# Nanobody substitutions against a Streptomyces carrier domain

Our target is a carrier domain-containing protein from Streptomyces.

Target sequence: MTAHSHTVSEIVVRHWLAERIGILLDRAGHEIQPDVLMAEYGLDSLQAVALAGEAEDRWGLPVDPDVAWQYPTVALLAAHLAARIADGD

Starting nanobody, numbered sequentially along the chain: QVQLVESGGGVVQPGRSLRLSCAASGFTSSITTIGWYRQAPGKQRELVASIVSRDGIKGYADSVKGRFTISRDNSKNTMYLQMNSLKPEDTAVYYCATIERPRGTFPVYIHWGQGTQVTVSS

Backbone model:
Amino acid sequence: MTAHSHTVSEIVVRHWLAERIGILLDRAGHEIQPDVLMAEYGLDSLQAVALAGEAEDRWGLPVDPDVAWQYPTVALLAAHLAARIADGD
Amino acid sequence: QVQLVESGGGVVQPGRSLRLSCAASGFTSSITTIGWYRQAPGKQRELVASIVSRDGIKGYADSVKGRFTISRDNSKNTMYLQMNSLKPEDTAVYYCATIERPRGTFPVYIHWGQGTQVTVSS
């Protein structure tokens, strides 16, 4: 049986993603703007797959390892994840 | 080689509409996302709207939700951005872009168009 949250604020997910990306890039999370391509901050493909895995672990749902290419900004990825969490998918 | 050609930019008054077009050619592999981005002077290039290629899911920047609509015509290999209720803060160079993931651990490939200027002023 998989436990999951029925609601998570999209803003909460945005902040979590920015903080995790900041850690991966050795930068402060507030430097990561939500509508700028993550790749333009220098996030590489291995870090993008790692981010997907961290999101899967954090929210307890399967996350496509390609998710950062599908939703390539923090805002897009957070909206996707928040919707997945709400649906229990 | 992917080629992207934007058109439809111009100078308009606030409250008016524009429709941008992006003609695309040369797609050879897995495009994961297509979309529109914009860059105002002195600012980073930012997302406006995107479509996930696999399932057609659309995403929009908060600043344009409800005013802009992205669409795609696969028969013409053309992507569109309908921009309604334009505001001075929408003034920017607008770029279409595709994001490819070729495979494995290789870098993400981003192909940009040349850009088309949109100016919204009274």
């Amino acid at each position: 049986m998989t436990a999951h949250s029925h609601t998570v604020s999209e803003i909460v997910v945005r902040h979590w993603l920015a903080e995790r990306i900041g850690i991966l890039l050795d930068r402060a999370g507030h430097e990561i703007q939500p509508d700028v391509l993550m790749a333009e901050y220098g996030l590489d493909s291995l870090q993008a797959v790692a981010l997907a895995g961290e999101a899967e672990d954090r929210w307890g749902l399967p996350v496509d390892p390609d998710v950062a290419w599908q939703y390539p900004t923090v805002a897009l990825l957070a909206a996707h994840l928040a919707a997945r969490i709400a649906d229990g998918d | 080689q992917v080629q992207l050609v934007e058109s439809g930019g111009g100078v308009v008054q606030p409250g008016r509409s524009l429709r941008l077009s992006c003609a695309a050619s040369g797609f050879t592999s897995s495009i994961t996302t297509i979309g529109w981005y914009r860059q105002a002077p002195g600012k980073q290039r930012e997302l406006v709207a995107s479509i996930v290629s696999r399932d057609g899911i659309k995403g929009y920047a908060d600043s344009v939700k409800g005013r802009f609509t992205i669409s795609r015509d696969n028969s013409k290999n053309t992507m569109y951005l309908q921009m309604n209720s334009l505001k001075p803060e929408d003034t920017a160079v607008y770029y279409c872009a595709t994001i490819e993931r070729p495979r494995g651990t290789f870098p993400v490939y981003i192909h940009w168009g040349q850009g088309t200027q949109v100016t919204v002023s009274s």

All the structures and binding effects we discuss come from computation, not from measurement.

## The loops around target Trp69 to Pro72

We begin with I99V, in the binder's CDR3, and the modelled interaction gets much weaker. Ile99 rests against target Pro72, while the valine design has no reliable placement on the target. Valine is just one carbon smaller, which suggests that this hydrophobic contact needs isoleucine's full reach.

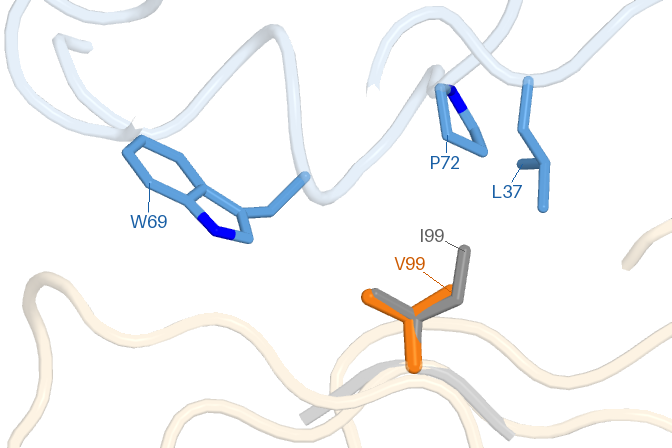
I99V laid onto the earlier design's pose, with the old side chain gray, the new one orange, and target Leu37, Trp69 and Pro72 blue. Only one of the repeated predictions is pictured each time, with dashes for its possible hydrogen bonds; the text follows the consensus of the predictions, so the two can differ.

Next is T33Q, in CDR1, which is predicted to impair binding. Binder Thr33 hydrogen-bonds to the backbone of target Trp69 and Gln70. Glutamine can donate hydrogen bonds too, but it may be too long for a backbone this close. Its geometry is too uncertain to tell us.

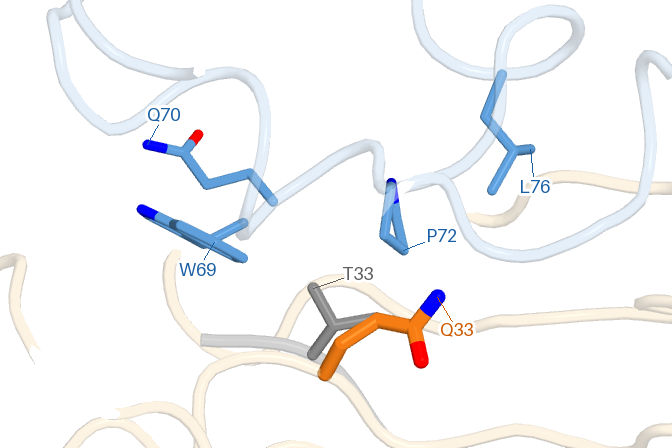
T33Q beside target Trp69, Gln70, Pro72 and Leu76.

With D55I, in CDR2, the design is expected to be a much weaker binder. Asp55 only grazes target Tyr71, and the variant has no dependable bound structure, so contacts do not explain the loss. Perhaps the loop needs a shape that aspartate allows and a branched hydrophobic residue resists.

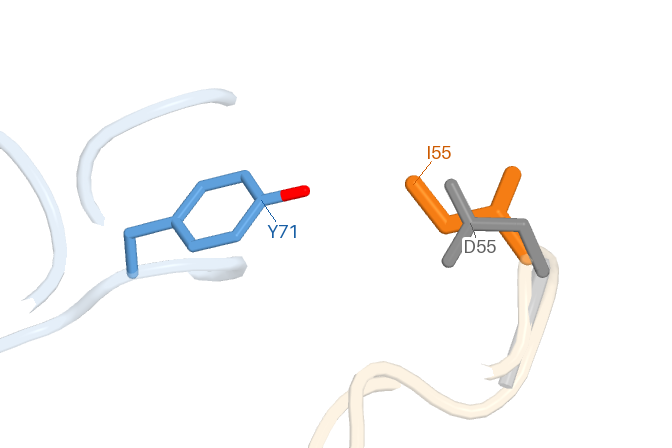
D55I laid onto the earlier pose, near target Tyr71.

One position back, R54W is predicted to diminish binding. Binder Arg54 forms a salt bridge with target Asp64. We cannot place the tryptophan with confidence, but a neutral ring cannot supply that charge pairing, which is the likely cost.

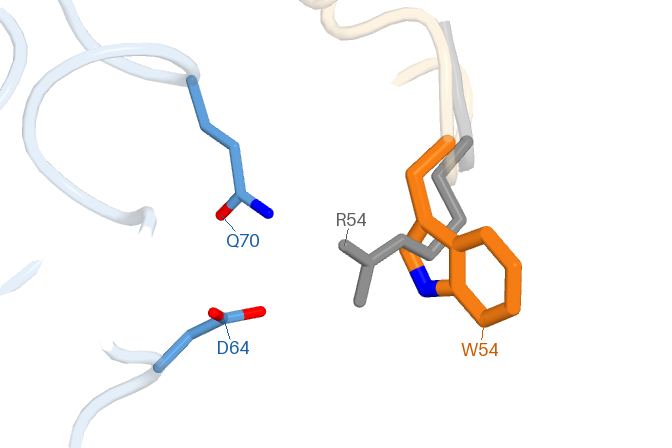
R54W with target Asp64 and Gln70.

Still in CDR2, we come to I57V, and the modelled interaction gets stronger. Both side chains merely brush target Tyr71, and elsewhere binder Leu47 stops packing against target Asp35. Neither observation accounts for the gain. We carry Val57 forward in the best design so far.

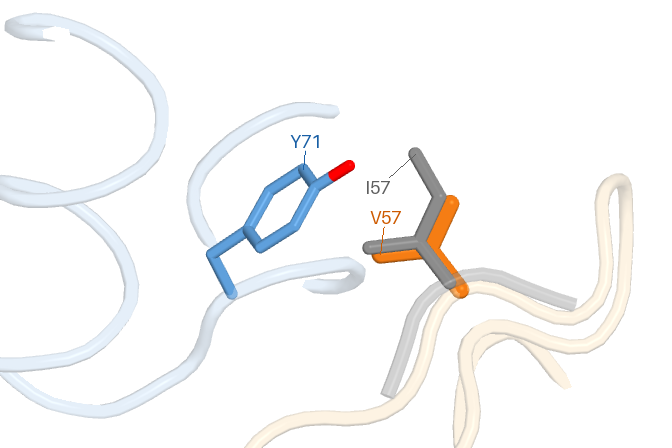
I57V next to target Tyr71.

V108Q, in CDR3, leaves predicted binding about the same. Glutamine lies against target Trp69 just as valine does, presumably using the carbon portion of its side chain. The position seems to tolerate a polar tip, but with nothing gained, we keep Val108.

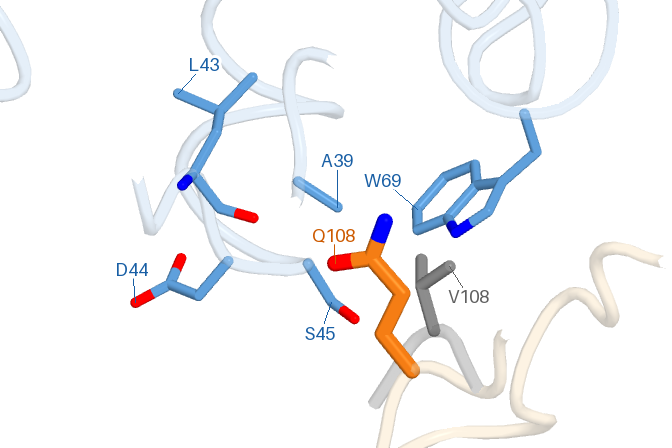
V108Q among target Ala39, Leu43, Asp44, Ser45 and Trp69.

Back in CDR1, the T33Y design is predicted to bind more weakly. In the best design so far, Thr33 sits against target Gln70, whereas tyrosine reaches target Leu37, Pro72 and Leu76. Other contacts appear, including a salt bridge from binder Arg45 to target Glu40. But binder Gln44 leaves target Val36, and binder Leu47 loses its backbone hydrogen bond to target Asp35 and its packing with Leu76. The large ring may be nudging the framework out of its seat.

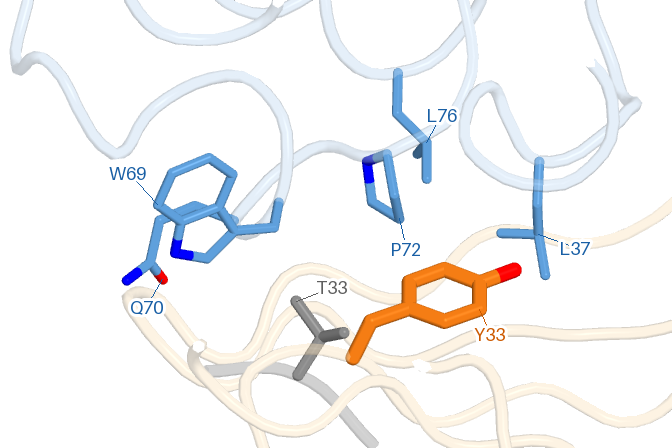
T33Y with target Leu37, Trp69, Gln70, Pro72 and Leu76.

Now take a pair, V52I in CDR2 and R101Y in CDR3. Together they are predicted to impair binding severely. Beforehand, binder Val52 nestles against target Gln70 and Tyr71, and binder Arg101 makes a salt bridge with target Asp66. Afterwards, no convincing complex emerges. Added bulk at 52 and lost charge at 101 are both plausible causes, and this design cannot separate them.

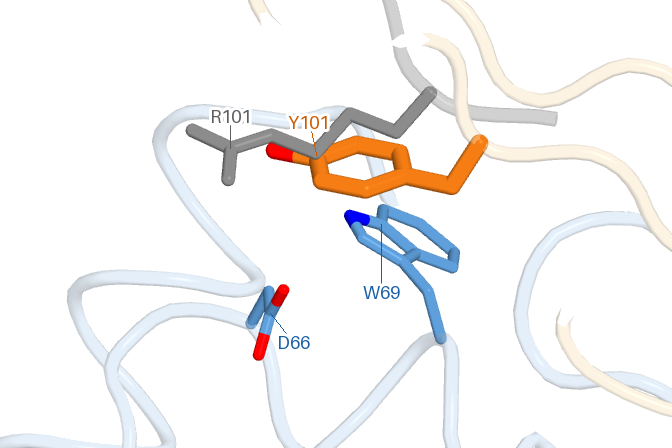
R101Y near target Asp66 and Trp69.

S50F, in CDR2, makes the modelled interaction far weaker. Binder Ser50 scarcely reaches target Leu76. Phenylalanine would ordinarily suit a leucine neighbor, yet this design finds no well-defined position on the target. Probably there is too little room for a ring: a light contact need not mean an empty pocket.

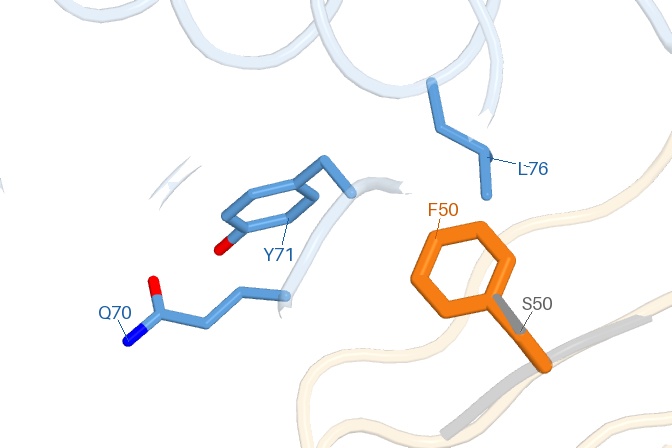
S50F laid onto the earlier pose, with target Gln70, Tyr71 and Leu76.

What about V52L, alone in CDR2? This design is predicted to bind much more weakly. Valine's packing against target Gln70 and Tyr71 gives way to an uncertain arrangement. Leucine is also hydrophobic, but it is longer and branches farther from the backbone, so shape appears to matter here. That fits the pair containing V52I, without proving what caused that loss.

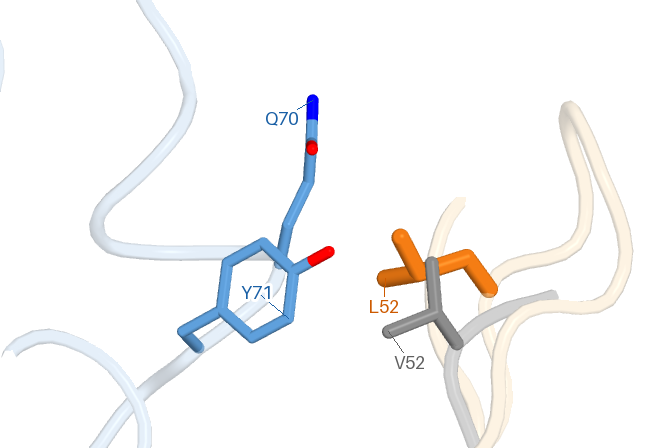
V52L beside target Gln70 and Tyr71.

Returning to CDR3, I99S is predicted to diminish binding sharply. In the best design so far, Ile99 touches target Trp69 and Pro72; with serine, the complex cannot be modelled reliably. A small hydroxyl side chain offers little to those rings. Valine and serine both shorten this residue, so lost hydrophobic volume is a reasonable explanation for both.

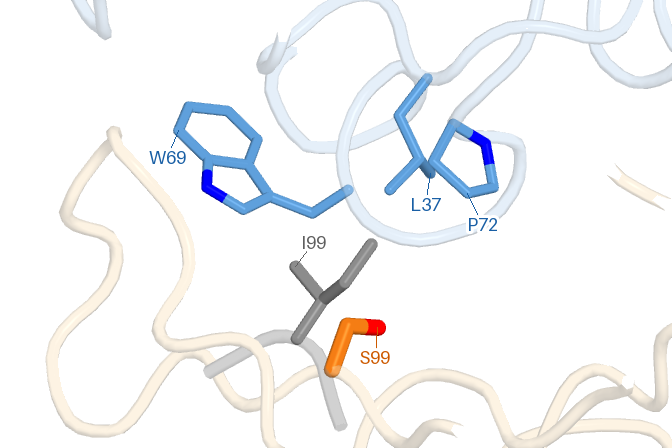
I99S with target Leu37, Trp69 and Pro72.

## CDR1 and the CDR3 stretch near target Ser45

Combine T33A in CDR1 with V108Y in CDR3, and we expect a far weaker binder. The original residues lie against target Gln70 and Trp69, respectively, and we have no trustworthy structure for their replacements. Alanine may leave a gap, or tyrosine may crowd its neighbors. Neither substitution is tested alone, so the cause stays open.

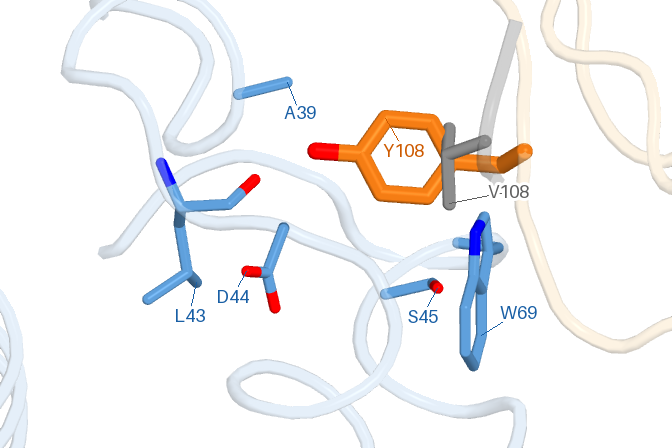
V108Y laid onto the earlier pose, among target Ala39, Leu43, Asp44, Ser45 and Trp69.

Combine T33N in CDR1 with F106I in CDR3, and the design is predicted to bind much more tightly. Where Thr33 simply leans on target Gln70, Asn33 hydrogen-bonds to that residue's backbone and packs against target Pro72. Asparagine carries glutamine's amide on a shorter arm, which may suit the distance.

Meanwhile, binder Phe106 only skims target Ser45, but Ile106 settles against target Asp44 and Leu46, and its backbone hydrogen-bonds with Ser45. The smaller side chain may let the loop draw closer. Binder Ile110 and Leu47 also gain packing against target Leu37 and Asp35, respectively, although binder Ile99 loses it with target Trp69. We cannot divide the credit, and both substitutions join Val57 in the best design so far.

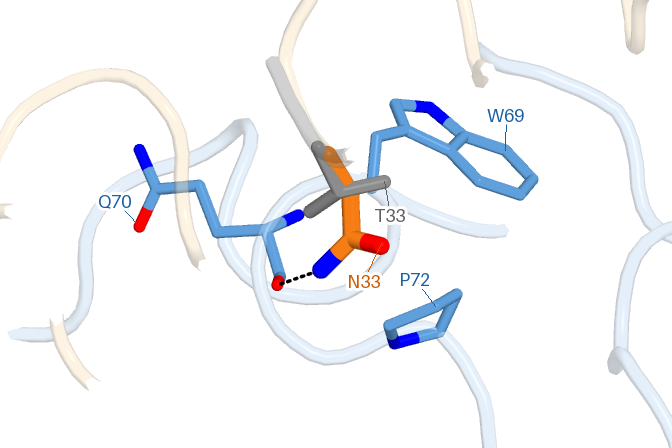
T33N beside target Trp69, Gln70 and Pro72.

## The edges at target Tyr71 and Asp66

With G59N, at the end of CDR2, the modelled interaction gets weaker. Glycine hardly meets target Leu76, while asparagine presses against both Leu76 and Tyr71 of the target. Binder Leu47 also loses its packing with target Asp35. Putting a polar amide against this largely hydrophobic patch may cost more than the added contact returns, and Gly59 stays.

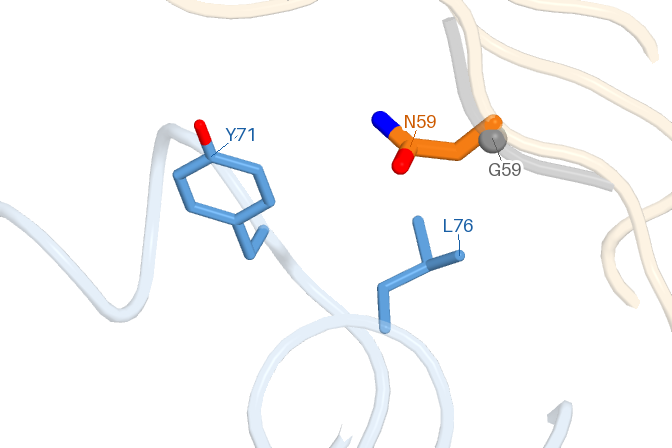
G59N with target Tyr71 and Leu76.

Nearby, V57G makes no appreciable difference to predicted binding. Valine's faint contact with target Tyr71 disappears, and glycine makes no lasting contact of its own. This side chain evidently contributes little directly to the interface. We retain valine.

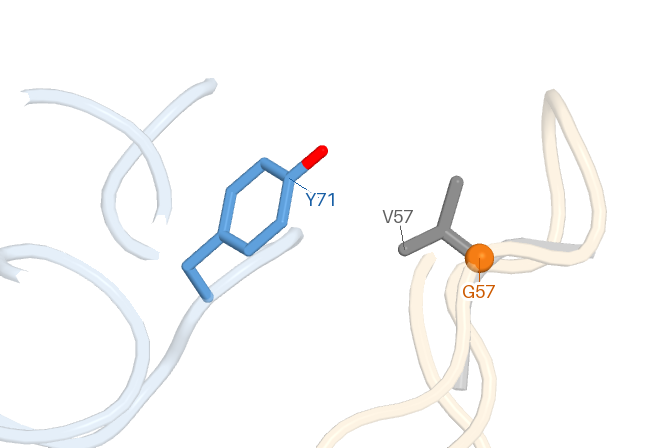
V57G near target Tyr71.

In CDR3, R101K is predicted to boost binding. Lysine preserves arginine's salt bridge to target Asp66 and its packing against target Trp69, while giving up a hydrogen bond to target Ser45 and the packing with Asp66. Its smaller charged tip may fit more comfortably, though the contacts alone do not explain the gain. Lys101 becomes part of the best design so far.

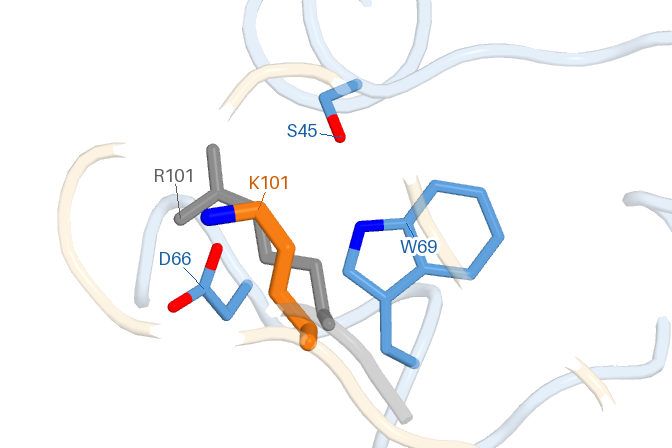
R101K with target Ser45, Asp66 and Trp69.

V57I restores the starting residue in CDR2, and the modelled interaction is essentially unchanged. Valine by now has no persistent target contact. Isoleucine lightly touches target Tyr71, and binder Leu47 picks up packing with target Thr73. Valine's earlier advantage thus seems to depend on the surrounding sequence. Val57 remains.

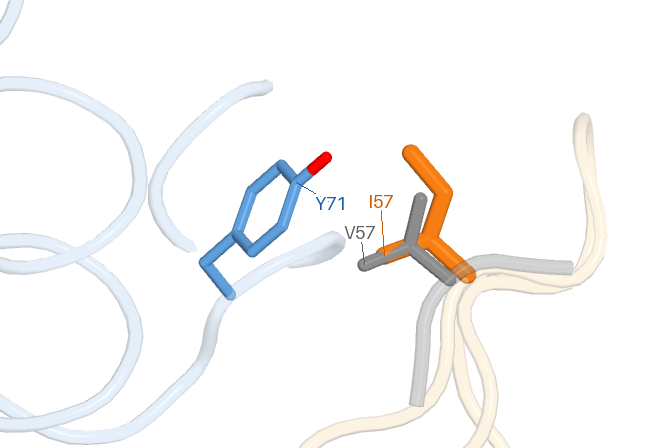
V57I next to target Tyr71.

## The whole interface

The best design overall carries T33N, I57V, R101K and F106I. It is expected to be a much stronger binder than the start, and its interface is modelled with confidence.

Final sequence: QVQLVESGGGVVQPGRSLRLSCAASGFTSSITNIGWYRQAPGKQRELVASIVSRDGVKGYADSVKGRFTISRDNSKNTMYLQMNSLKPEDTAVYYCATIEKPRGTIPVYIHWGQGTQVTVSS

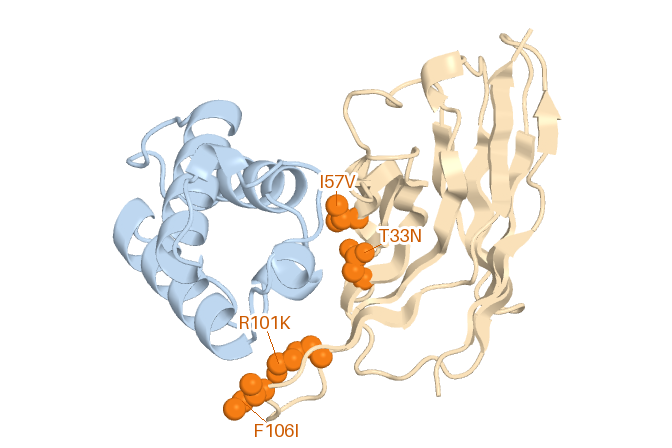
The final complex, with the target pale blue, the binder pale orange, and the side chains of T33N, I57V, R101K and F106I as orange spheres.

So what does this target want? Around its Trp69 to Pro72 stretch, the predictions favor closely sized hydrophobic side chains, with isoleucine at binder position 99 and valine at 52. Short polar residues, binder Thr32 and Asn33, reach the target backbone there. Asn33 is favored in combination with Ile106, which meets target Ser45 and Leu46. Opposite target Asp64 and Asp66, the predictions favor positive charge, supplied by binder Arg54 and Lys101.

The framework also carries part of the modelled interface, though no substitution tests it. Binder Tyr37 and Trp112 cover target Leu37, binder Leu47 engages target Asp35 and Leu76, and binder Asp62 pairs with target Arg14.

There is some freedom at binder position 57, and 108 accepts glutamine. Elsewhere in the binder, the predictions argue against shortening Ile99, enlarging Val52, or trading Arg54 for tryptophan or Asp55 for isoleucine. They also favor keeping long or bulky side chains away from position 33, and leaving positions 50 and 59 small.